Side-chain substitutions in a nanobody against a DUF1330 protein

The nanobody covered a mostly helical surface of a DUF1330 domain-containing protein from Pseudovibrio, where two phenylalanines lay among charged and polar side chains. All structures and changes in binding described here came from computation, and none was measured at the bench.

Target sequence: MPKAYWVARVNIKDPDIYRFYMEAAPSVLRKHTGRILARGDKAEQLEGQEYHRHVIVEFDSMEDALNCYHSPEYQTAREFRNGIADVETVIVEGVD

Starting nanobody: EVQLVESGGGQVETGGSLRLSCQASGSLADVKIFAWFRQRPGKEREFVATIDRDDDDTTYGSSVKGRFTISRDNAKSTVYLQMNSLKPEDTAVYYCYAWKKDEFSWGQGTQVTVSS

The predicted pose of the binder on its target:
Amino acid sequence: MPKAYWVARVNIKDPDIYRFYMEAAPSVLRKHTGRILARGDKAEQLEGQEYHRHVIVEFDSMEDALNCYHSPEYQTAREFRNGIADVETVIVEGVD
Amino acid sequence: EVQLVESGGGQVETGGSLRLSCQASGSLADVKIFAWFRQRPGKEREFVATIDRDDDDTTYGSSVKGRFTISRDNAKSTVYLQMNSLKPEDTAVYYCYAWKKDEFSWGQGTQVTVSS
């Protein structure tokens, strides 16, 4: 089965609250086969709208990535960041 | 497993106060934080306050900072939310929350209604 890639771009409005999301989310991702390939603020903005934080997570399948996002555990972690960060997230199927 | 039961909701006039209680039971030894969230009519559930289990460090949402206080009583396994200077915008269902290792627990919620 092809892998899937969760790609997120984030501008954080309240870092004190956002840290709870950063503490809670990784274990949920791992529980659903997620493996963080890239994360952080060291990035080169080349074109388009600027985001200061980027995350790439690999999953064993599109189904695993979608199940993670829609899981009660992930949605609970996500609630820490509601209203205090601008987040764009897409899940894209890998090649092969 | 952690079980959470909220109480203390009700109706109050603008400017009034309420204290919410959350009774925690079950395996509490590894709880990292307790928190309150709320869901206002037509809105997504949003963060209100946290308290760290080990050092009682607190964090508040901007709309409630200075008016609400989260606290706990270890002997009673209870988490409180003291809500002062209440506004109609504070009308919501308030949920108790606990984070234990990789597990999250929610209470059933308690309704707070602030009238003009």
């Amino acid at each position: 089965m092809p892998k899937a890639y969760w790609v997120a771009r984030v501008n954080i409005k309240d870092p004190d609250i956002y840290r709870f999301y950063m503490e809670a989310a990784p274990s949920v991702l791992r529980k659903h086969t997620g493996r963080i390939l890239a994360r952080g603020d060291k990035a080169e903005q080349l074109e388009g709208q600027e985001y200061h934080r980027h995350v790439i997570v690999e999953f064993d399948s599109m189904e695993d990535a979608l199940n993670c996002y829609h899981s009660p555990e992930y949605q609970t972690a996500r609630e820490f960041r509601n209203g205090i960060a601008d987040v764009e997230t897409v899940i894209v199927e890998g090649v092969d | 497993e952690v079980q959470l039961v909220e109480s203390g909701g009700g109706q109050v006039e603008t400017g009034g106060s309420l204290r919410l209680s959350c009774q925690a039971s079950g395996s509490l030894a590894d709880v990292k934080i307790f928190a309150w969230f709320r869901q206002r009519p037509g809105k997504e559930r949003e963060f209100v306050a946290t308290i760290d289990r080990d050092d009682d460090d607190t964090t508040y949402g901007s709309s409630v900072k200075g008016r609400f206080t989260i606290s706990r009583d270890n002997a009673k396994s209870t988490v409180y939310l003291q809500m002062n200077s209440l506004k109609p915008e504070d009308t919501a269902v308030y949920y108790c929350y606990a984070w234990k290792k990789d597990e999250f627990s929610w209470g059933q919620g308690t309704q707070v209604t602030v009238s003009s």

Numbering runs sequentially along each chain and follows no antibody scheme. At the start, the binder's I33, T50 and T59 lay against target F20, while its I33, F37, F47 and Y97 gathered around target F80. Framework residues E44 and R45 formed salt bridges with target R78 and E79, respectively. Every substitution was in the binder, and each mutant was made from and compared with the incumbent, the best design up to that point.

1. I33V shortened a CDR1 side chain that touched target F20 and F80. The mutant was predicted to bind more weakly and was dropped. It could not be placed reliably on the target, but valine may have been too short to fill the space beside the rings.

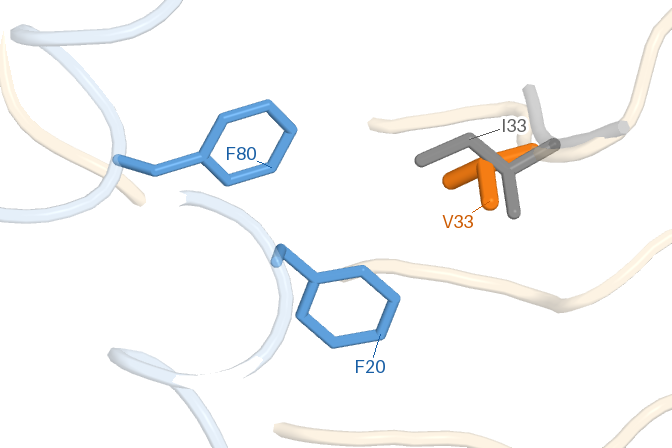
I33V near target F20 and F80, with the old side chain gray, the new one orange and target residues blue. The close-ups each come from a single predicted structure, whose polar contacts are dashed; the text goes by what most predictions agree on, which may be fewer bonds.

2. W99R/K101S/F104N altered CDR3, where W99 had rested on target E23 and A24, F104 had touched A24, E73 and T76, and K101 had no steady partner. The combination was expected to enhance affinity and became the incumbent. R99 formed a salt bridge with target E23 and a hydrogen bond to the F20 backbone, N104 touched T76, and S101 stayed free. The new polar bonds may have outweighed the losses, which included I33's contact with target F80 and W106's hydrogen bond to target T76, though no substitution was tested separately.

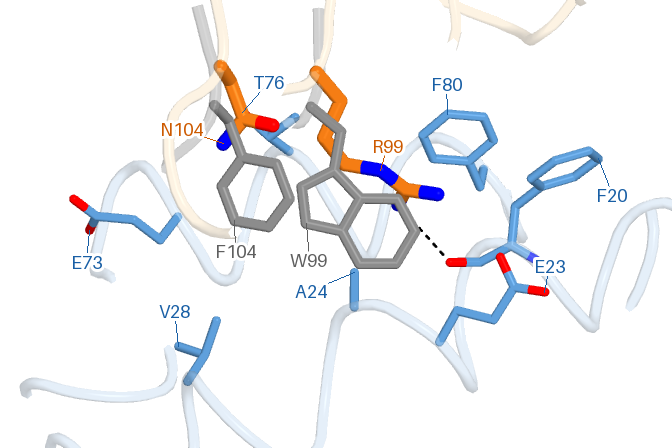
W99R and F104N with target residues including F20, E23, A24 and T76.

3. D57Y put an aromatic ring at a CDR2 position that only grazed target R19. Predicted binding was far weaker, and D57 stayed. No dependable pose emerged, so the contacts offered no explanation, although losing a negative charge near the arginine may have mattered.

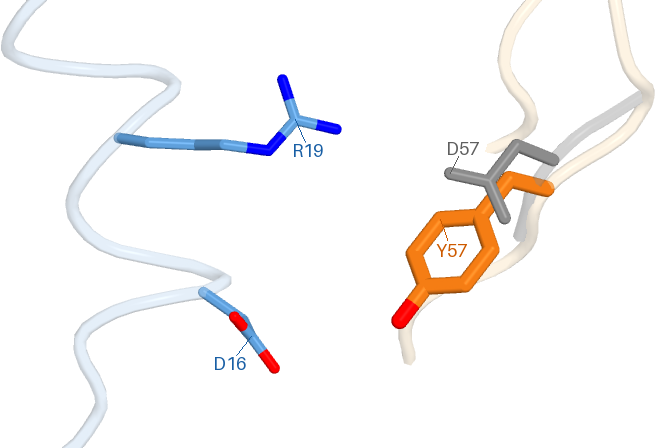
D57Y beside target D16 and R19.

4. N104Q lengthened by one methylene the CDR3 amide that lay against target T76. It was expected to reduce affinity and was not kept. Glutamine still touched T76, leaving the cause unclear; perhaps the shorter amide fitted more comfortably.

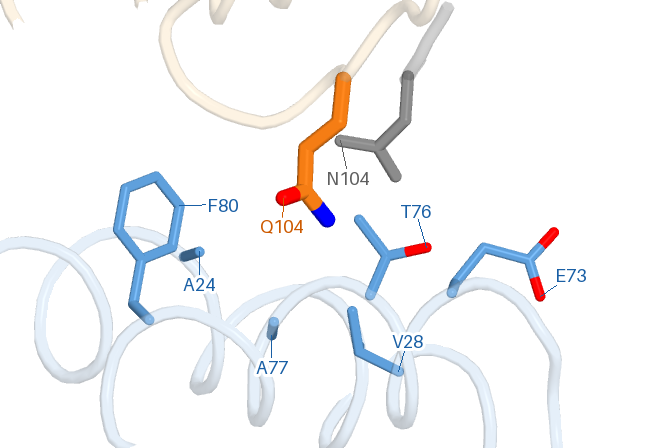
N104Q with target residues including A24, E73 and T76.

5. R99I/D102T/N104F made CDR3 more hydrophobic. R99 had bonded to target E23 and the F20 backbone, D102 had hydrogen-bonded to S27, and N104 had touched T76. The mutant was predicted to bind much more weakly and was discarded. Its placement was uncertain, and the removal of several polar interactions at once was a plausible cause.

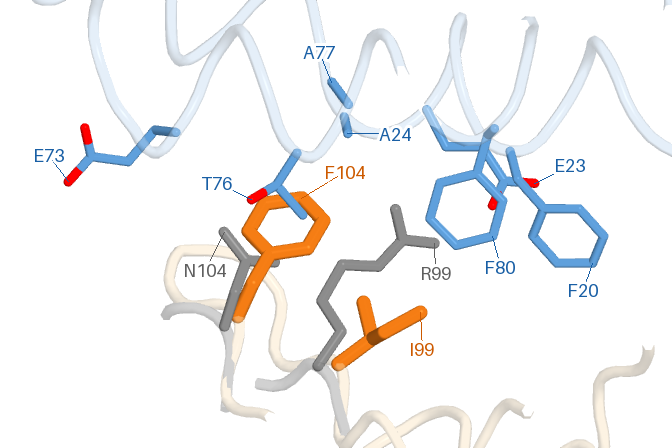
N104F and R99I, laid onto the earlier design's pose, near target F20, E23 and T76.

6. D52E extended a CDR2 acid that had no stable contact with the target. Predicted to bind more tightly, this mutant took over as the incumbent. E52 formed a salt bridge with target R19 and leaned on F20, while binder I33 regained target F80 and R99 picked up A24. The extra methylene probably let the same charge reach a partner that aspartate could not.

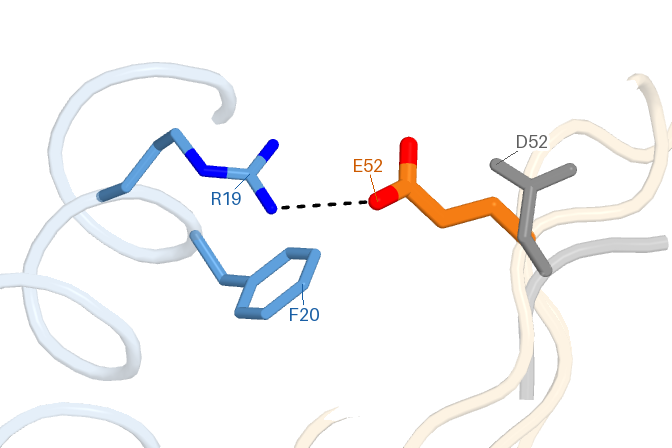
D52E beside target R19 and F20.

7. D102Y replaced a CDR3 acid that hydrogen-bonded to target S27 and by now also lay against K31 in a salt bridge. Expected affinity fell, so D102 remained. Tyrosine found no lasting partner, and R99 lost its contact with target A24. A neutral ring apparently could not stand in for a carboxylate next to lysine.

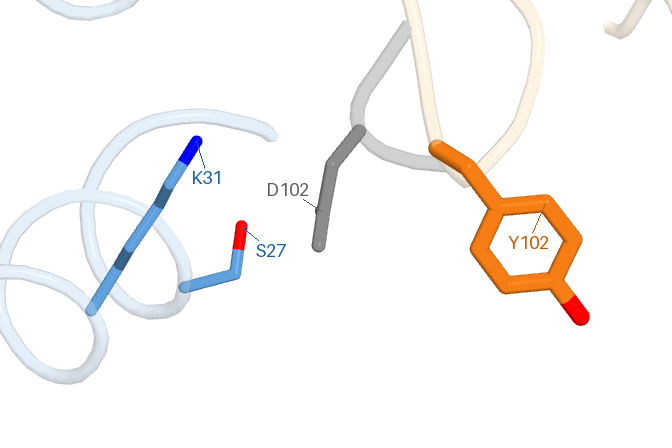
D102Y beside target S27 and K31.

8. T59V/R99W/D102W changed a CDR2 threonine touching target D16 and F20, the arginine contacting the F20 backbone and A24, and the aspartate paired with S27 and K31. The set was expected to reduce affinity sharply and was rejected. There was no trustworthy pose to inspect, but neither tryptophan could supply the charge it replaced, which may have contributed.

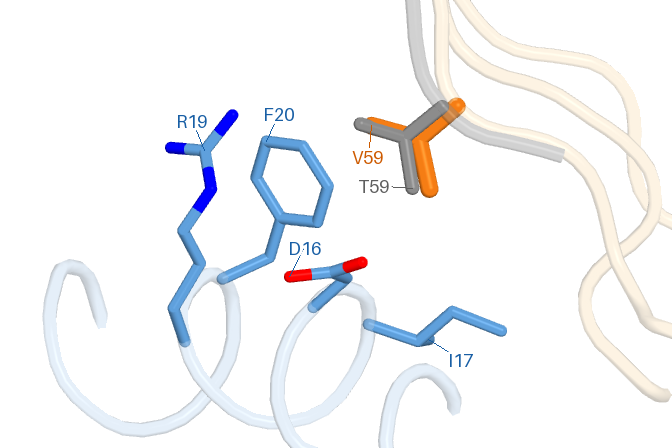
T59V with target D16, I17, R19 and F20.

9. T50P/E52D/R99E altered three residues that contacted target F20, with E52 also bridging to R19 and R99 touching A24. Much weaker binding was predicted, and the incumbent stood. The complex was too uncertain to assign a cause. Proline could have distorted the strand, aspartate shortened the reach toward R19, and E99 might have been repelled by target E23.

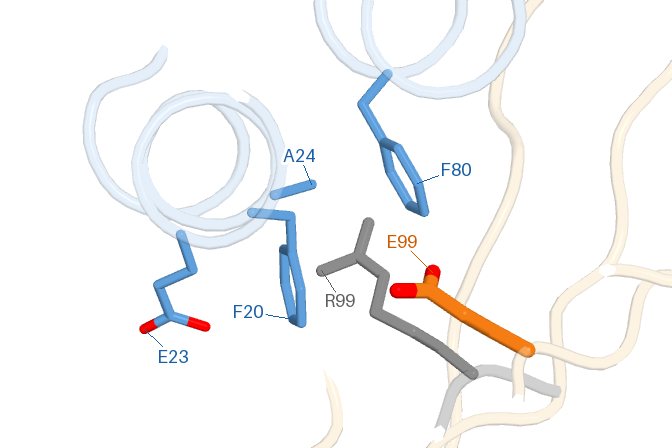
R99E with target F20, E23, A24 and F80.

10. R99K exchanged one positive side chain for another where arginine had hydrogen-bonded to the target's F20 backbone and touched A24. The mutant was predicted to bind far more weakly and was set aside. Although it yielded no reliable pose, this single substitution suggested that charge was insufficient. Arginine's flat guanidinium group reaches farther than lysine's amine and offers more ways to donate hydrogen bonds.

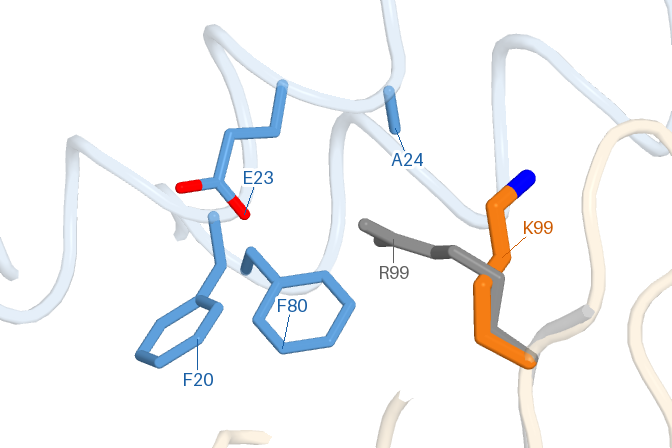
R99K, laid onto the earlier design's pose, near target F20, E23 and A24.

11. T50V swapped a hydroxyl for a methyl group on a CDR2 residue resting against target F20. The substitution was expected to enhance affinity and was carried forward. Valine made the same contact, so the likely benefit was a wholly nonpolar side chain of similar shape beside the ring.

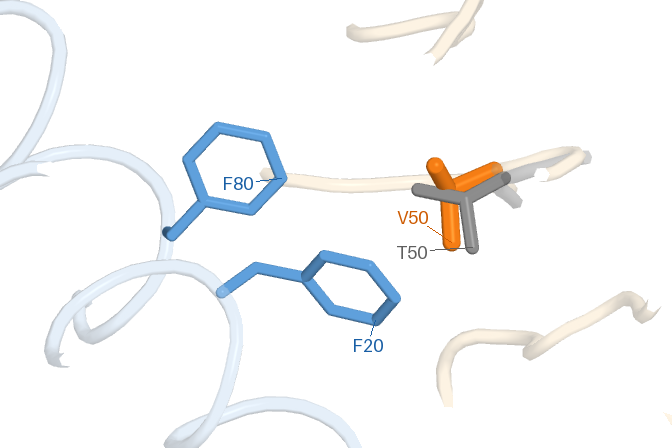
T50V beside target F20 and F80.

12. I33G/Y97H/N104H changed I33, which touched target F20 and F80, Y97 in CDR3, which touched T76 and F80, and N104, which touched T76. Predicted affinity dropped steeply, and none was retained. G33 made no steady contact, H97 kept only F80, and H104 still met T76. Binder R99 now lay against target F20 but lost its backbone hydrogen bond. Thinner packing around the phenylalanines probably contributed.

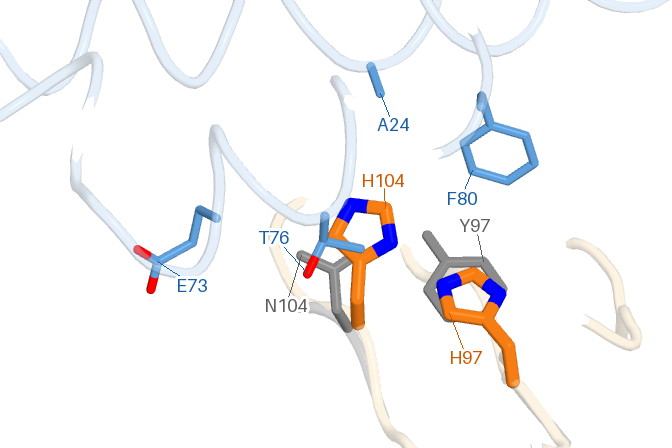
Y97H and N104H with target A24, E73, T76 and F80.

13. I33S/E52D/R99L replaced the isoleucine on target F20 and F80 and two other neighbours of F20, which then formed salt bridges with R19 and E23. This mutant was predicted to bind much more weakly and went no further. It had no convincing placement, and lost packing, lost charge pairing or both could have been responsible.

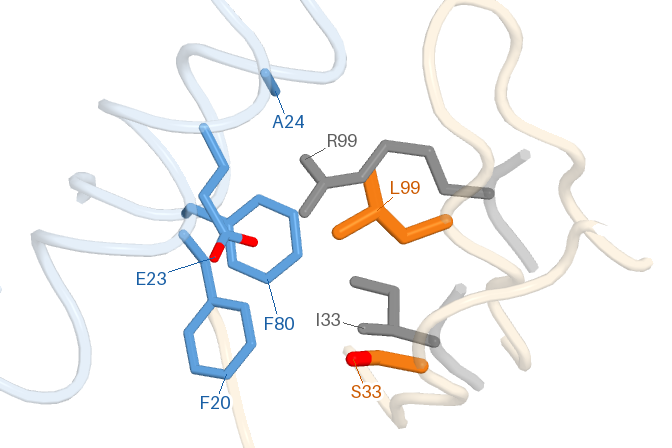
R99L and I33S with target F20, E23, A24 and F80.

14. N104L replaced the amide against target T76 with a hydrocarbon of similar size. A large reduction in affinity was expected, so asparagine stayed. Leucine touched both E73 and T76, and binder D102 gained a backbone hydrogen bond with target K31. These added contacts did not explain the result, though a nonpolar group may have been poorly suited to the charged E73.

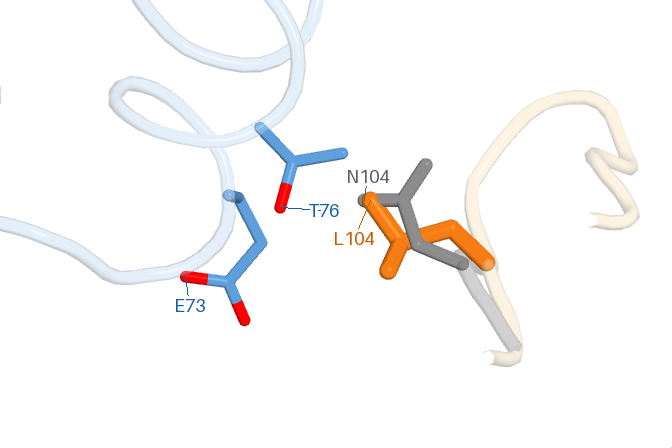
N104L beside target E73 and T76.

15. D54E lengthened a CDR2 acid with no regular partner on the target. Predicted binding was essentially unchanged, and the incumbent was retained. E54 also made no steady contact, presumably because nothing lay within its longer reach.

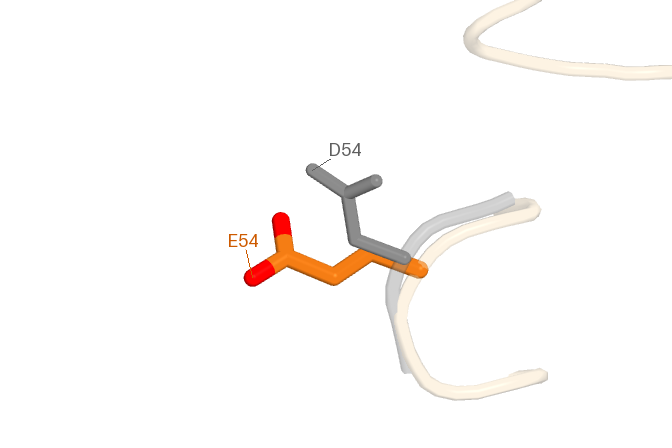
D54E, with no target residue close enough to draw.

16. I33L/F34V/Y97L changed I33 on target F20 and F80, its CDR1 neighbour F34, which had no steady target contact, and Y97 on T76 and F80. The mutant was predicted to bind more tightly and became the incumbent. L33 touched only F20, V34 stayed off the interface, and L97 kept both of tyrosine's partners. Binder A35 now met target F80, while E52 came close to the like-charged target E23. Repacking around F80 may have helped, but no single substitution could be credited.

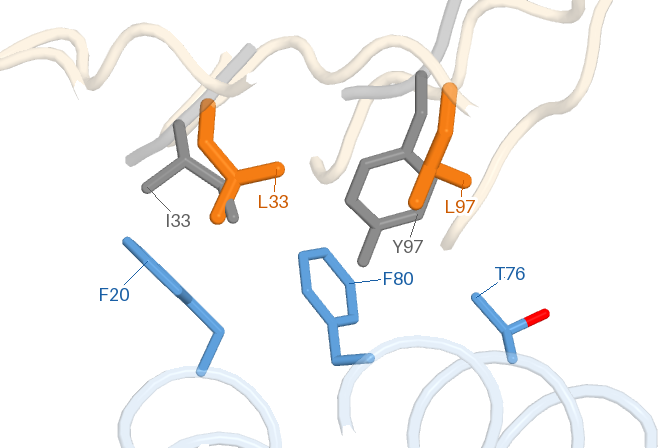
Y97L and I33L with target F20, T76 and F80.

17. K100E reversed the charge of a CDR3 residue lacking any persistent target contact. It was expected to leave affinity about the same and was not adopted. Glutamate likewise found no partner, suggesting that charge here mattered little.

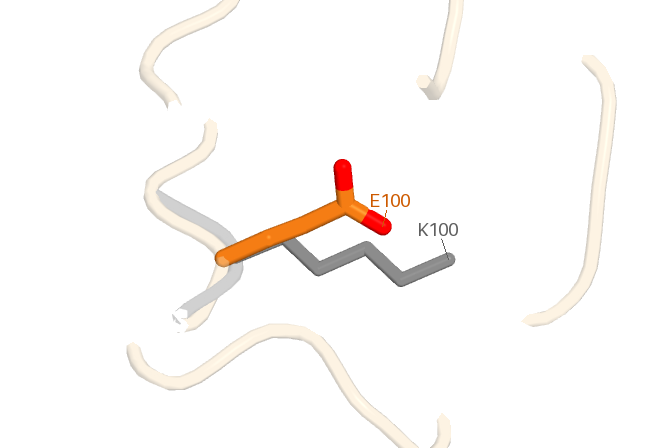
K100E, with no target residue near enough to show.

18. E52Y replaced the glutamate that bridged to target R19, touched F20 and sat near E23. Far weaker binding was predicted, and E52 was kept. No reliable pose was obtained, but the salt bridge was probably worth more than any relief from E23's repulsion, and the ring may also have been too bulky.

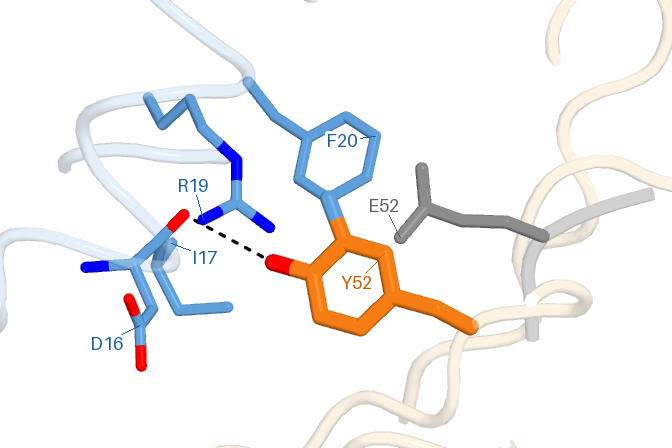
E52Y with target D16, I17, R19 and F20.

The best design overall was mutant 16, which carried I33L/F34V/T50V/D52E/Y97L/W99R/K101S/F104N. It was predicted to bind far more tightly than the starting nanobody, and its interface was modelled with confidence.

Final nanobody: EVQLVESGGGQVETGGSLRLSCQASGSLADVKLVAWFRQRPGKEREFVAVIERDDDDTTYGSSVKGRFTISRDNAKSTVYLQMNSLKPEDTAVYYCLARKSDENSWGQGTQVTVSS

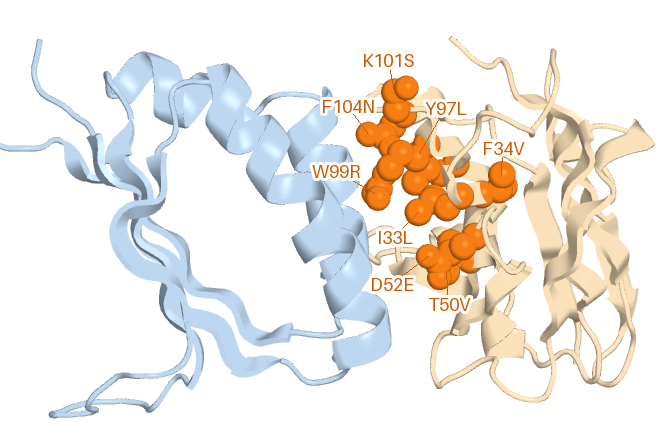
The whole final complex, with the target pale blue, the binder pale orange and side chains that differ from the start as orange spheres.

The predictions favored nonpolar cover for the target's two phenylalanines: binder L33 and V50 on F20, alongside T59, and binder A35, F37, F47 and L97 on F80. Around these they favored charges able to reach a partner, with glutamate at 52 for target R19 and aspartate at 102 for target K31. Framework E44, R45 and W106 engaged target T76, R78, E79 and N82, but were never varied.

In CDR3, the predictions also preferred a small polar asparagine at 104 and arginine at 99, although R99 was not among the final model's steady contacts and its role remained uncertain. They argued against shrinking residue 33, placing lysine at 99, using glutamine or leucine at 104, or trading the acids at 52, 57 and 102 for tyrosine. Substitutions at 54 and 100, out of the target's reach, offered no predicted gain.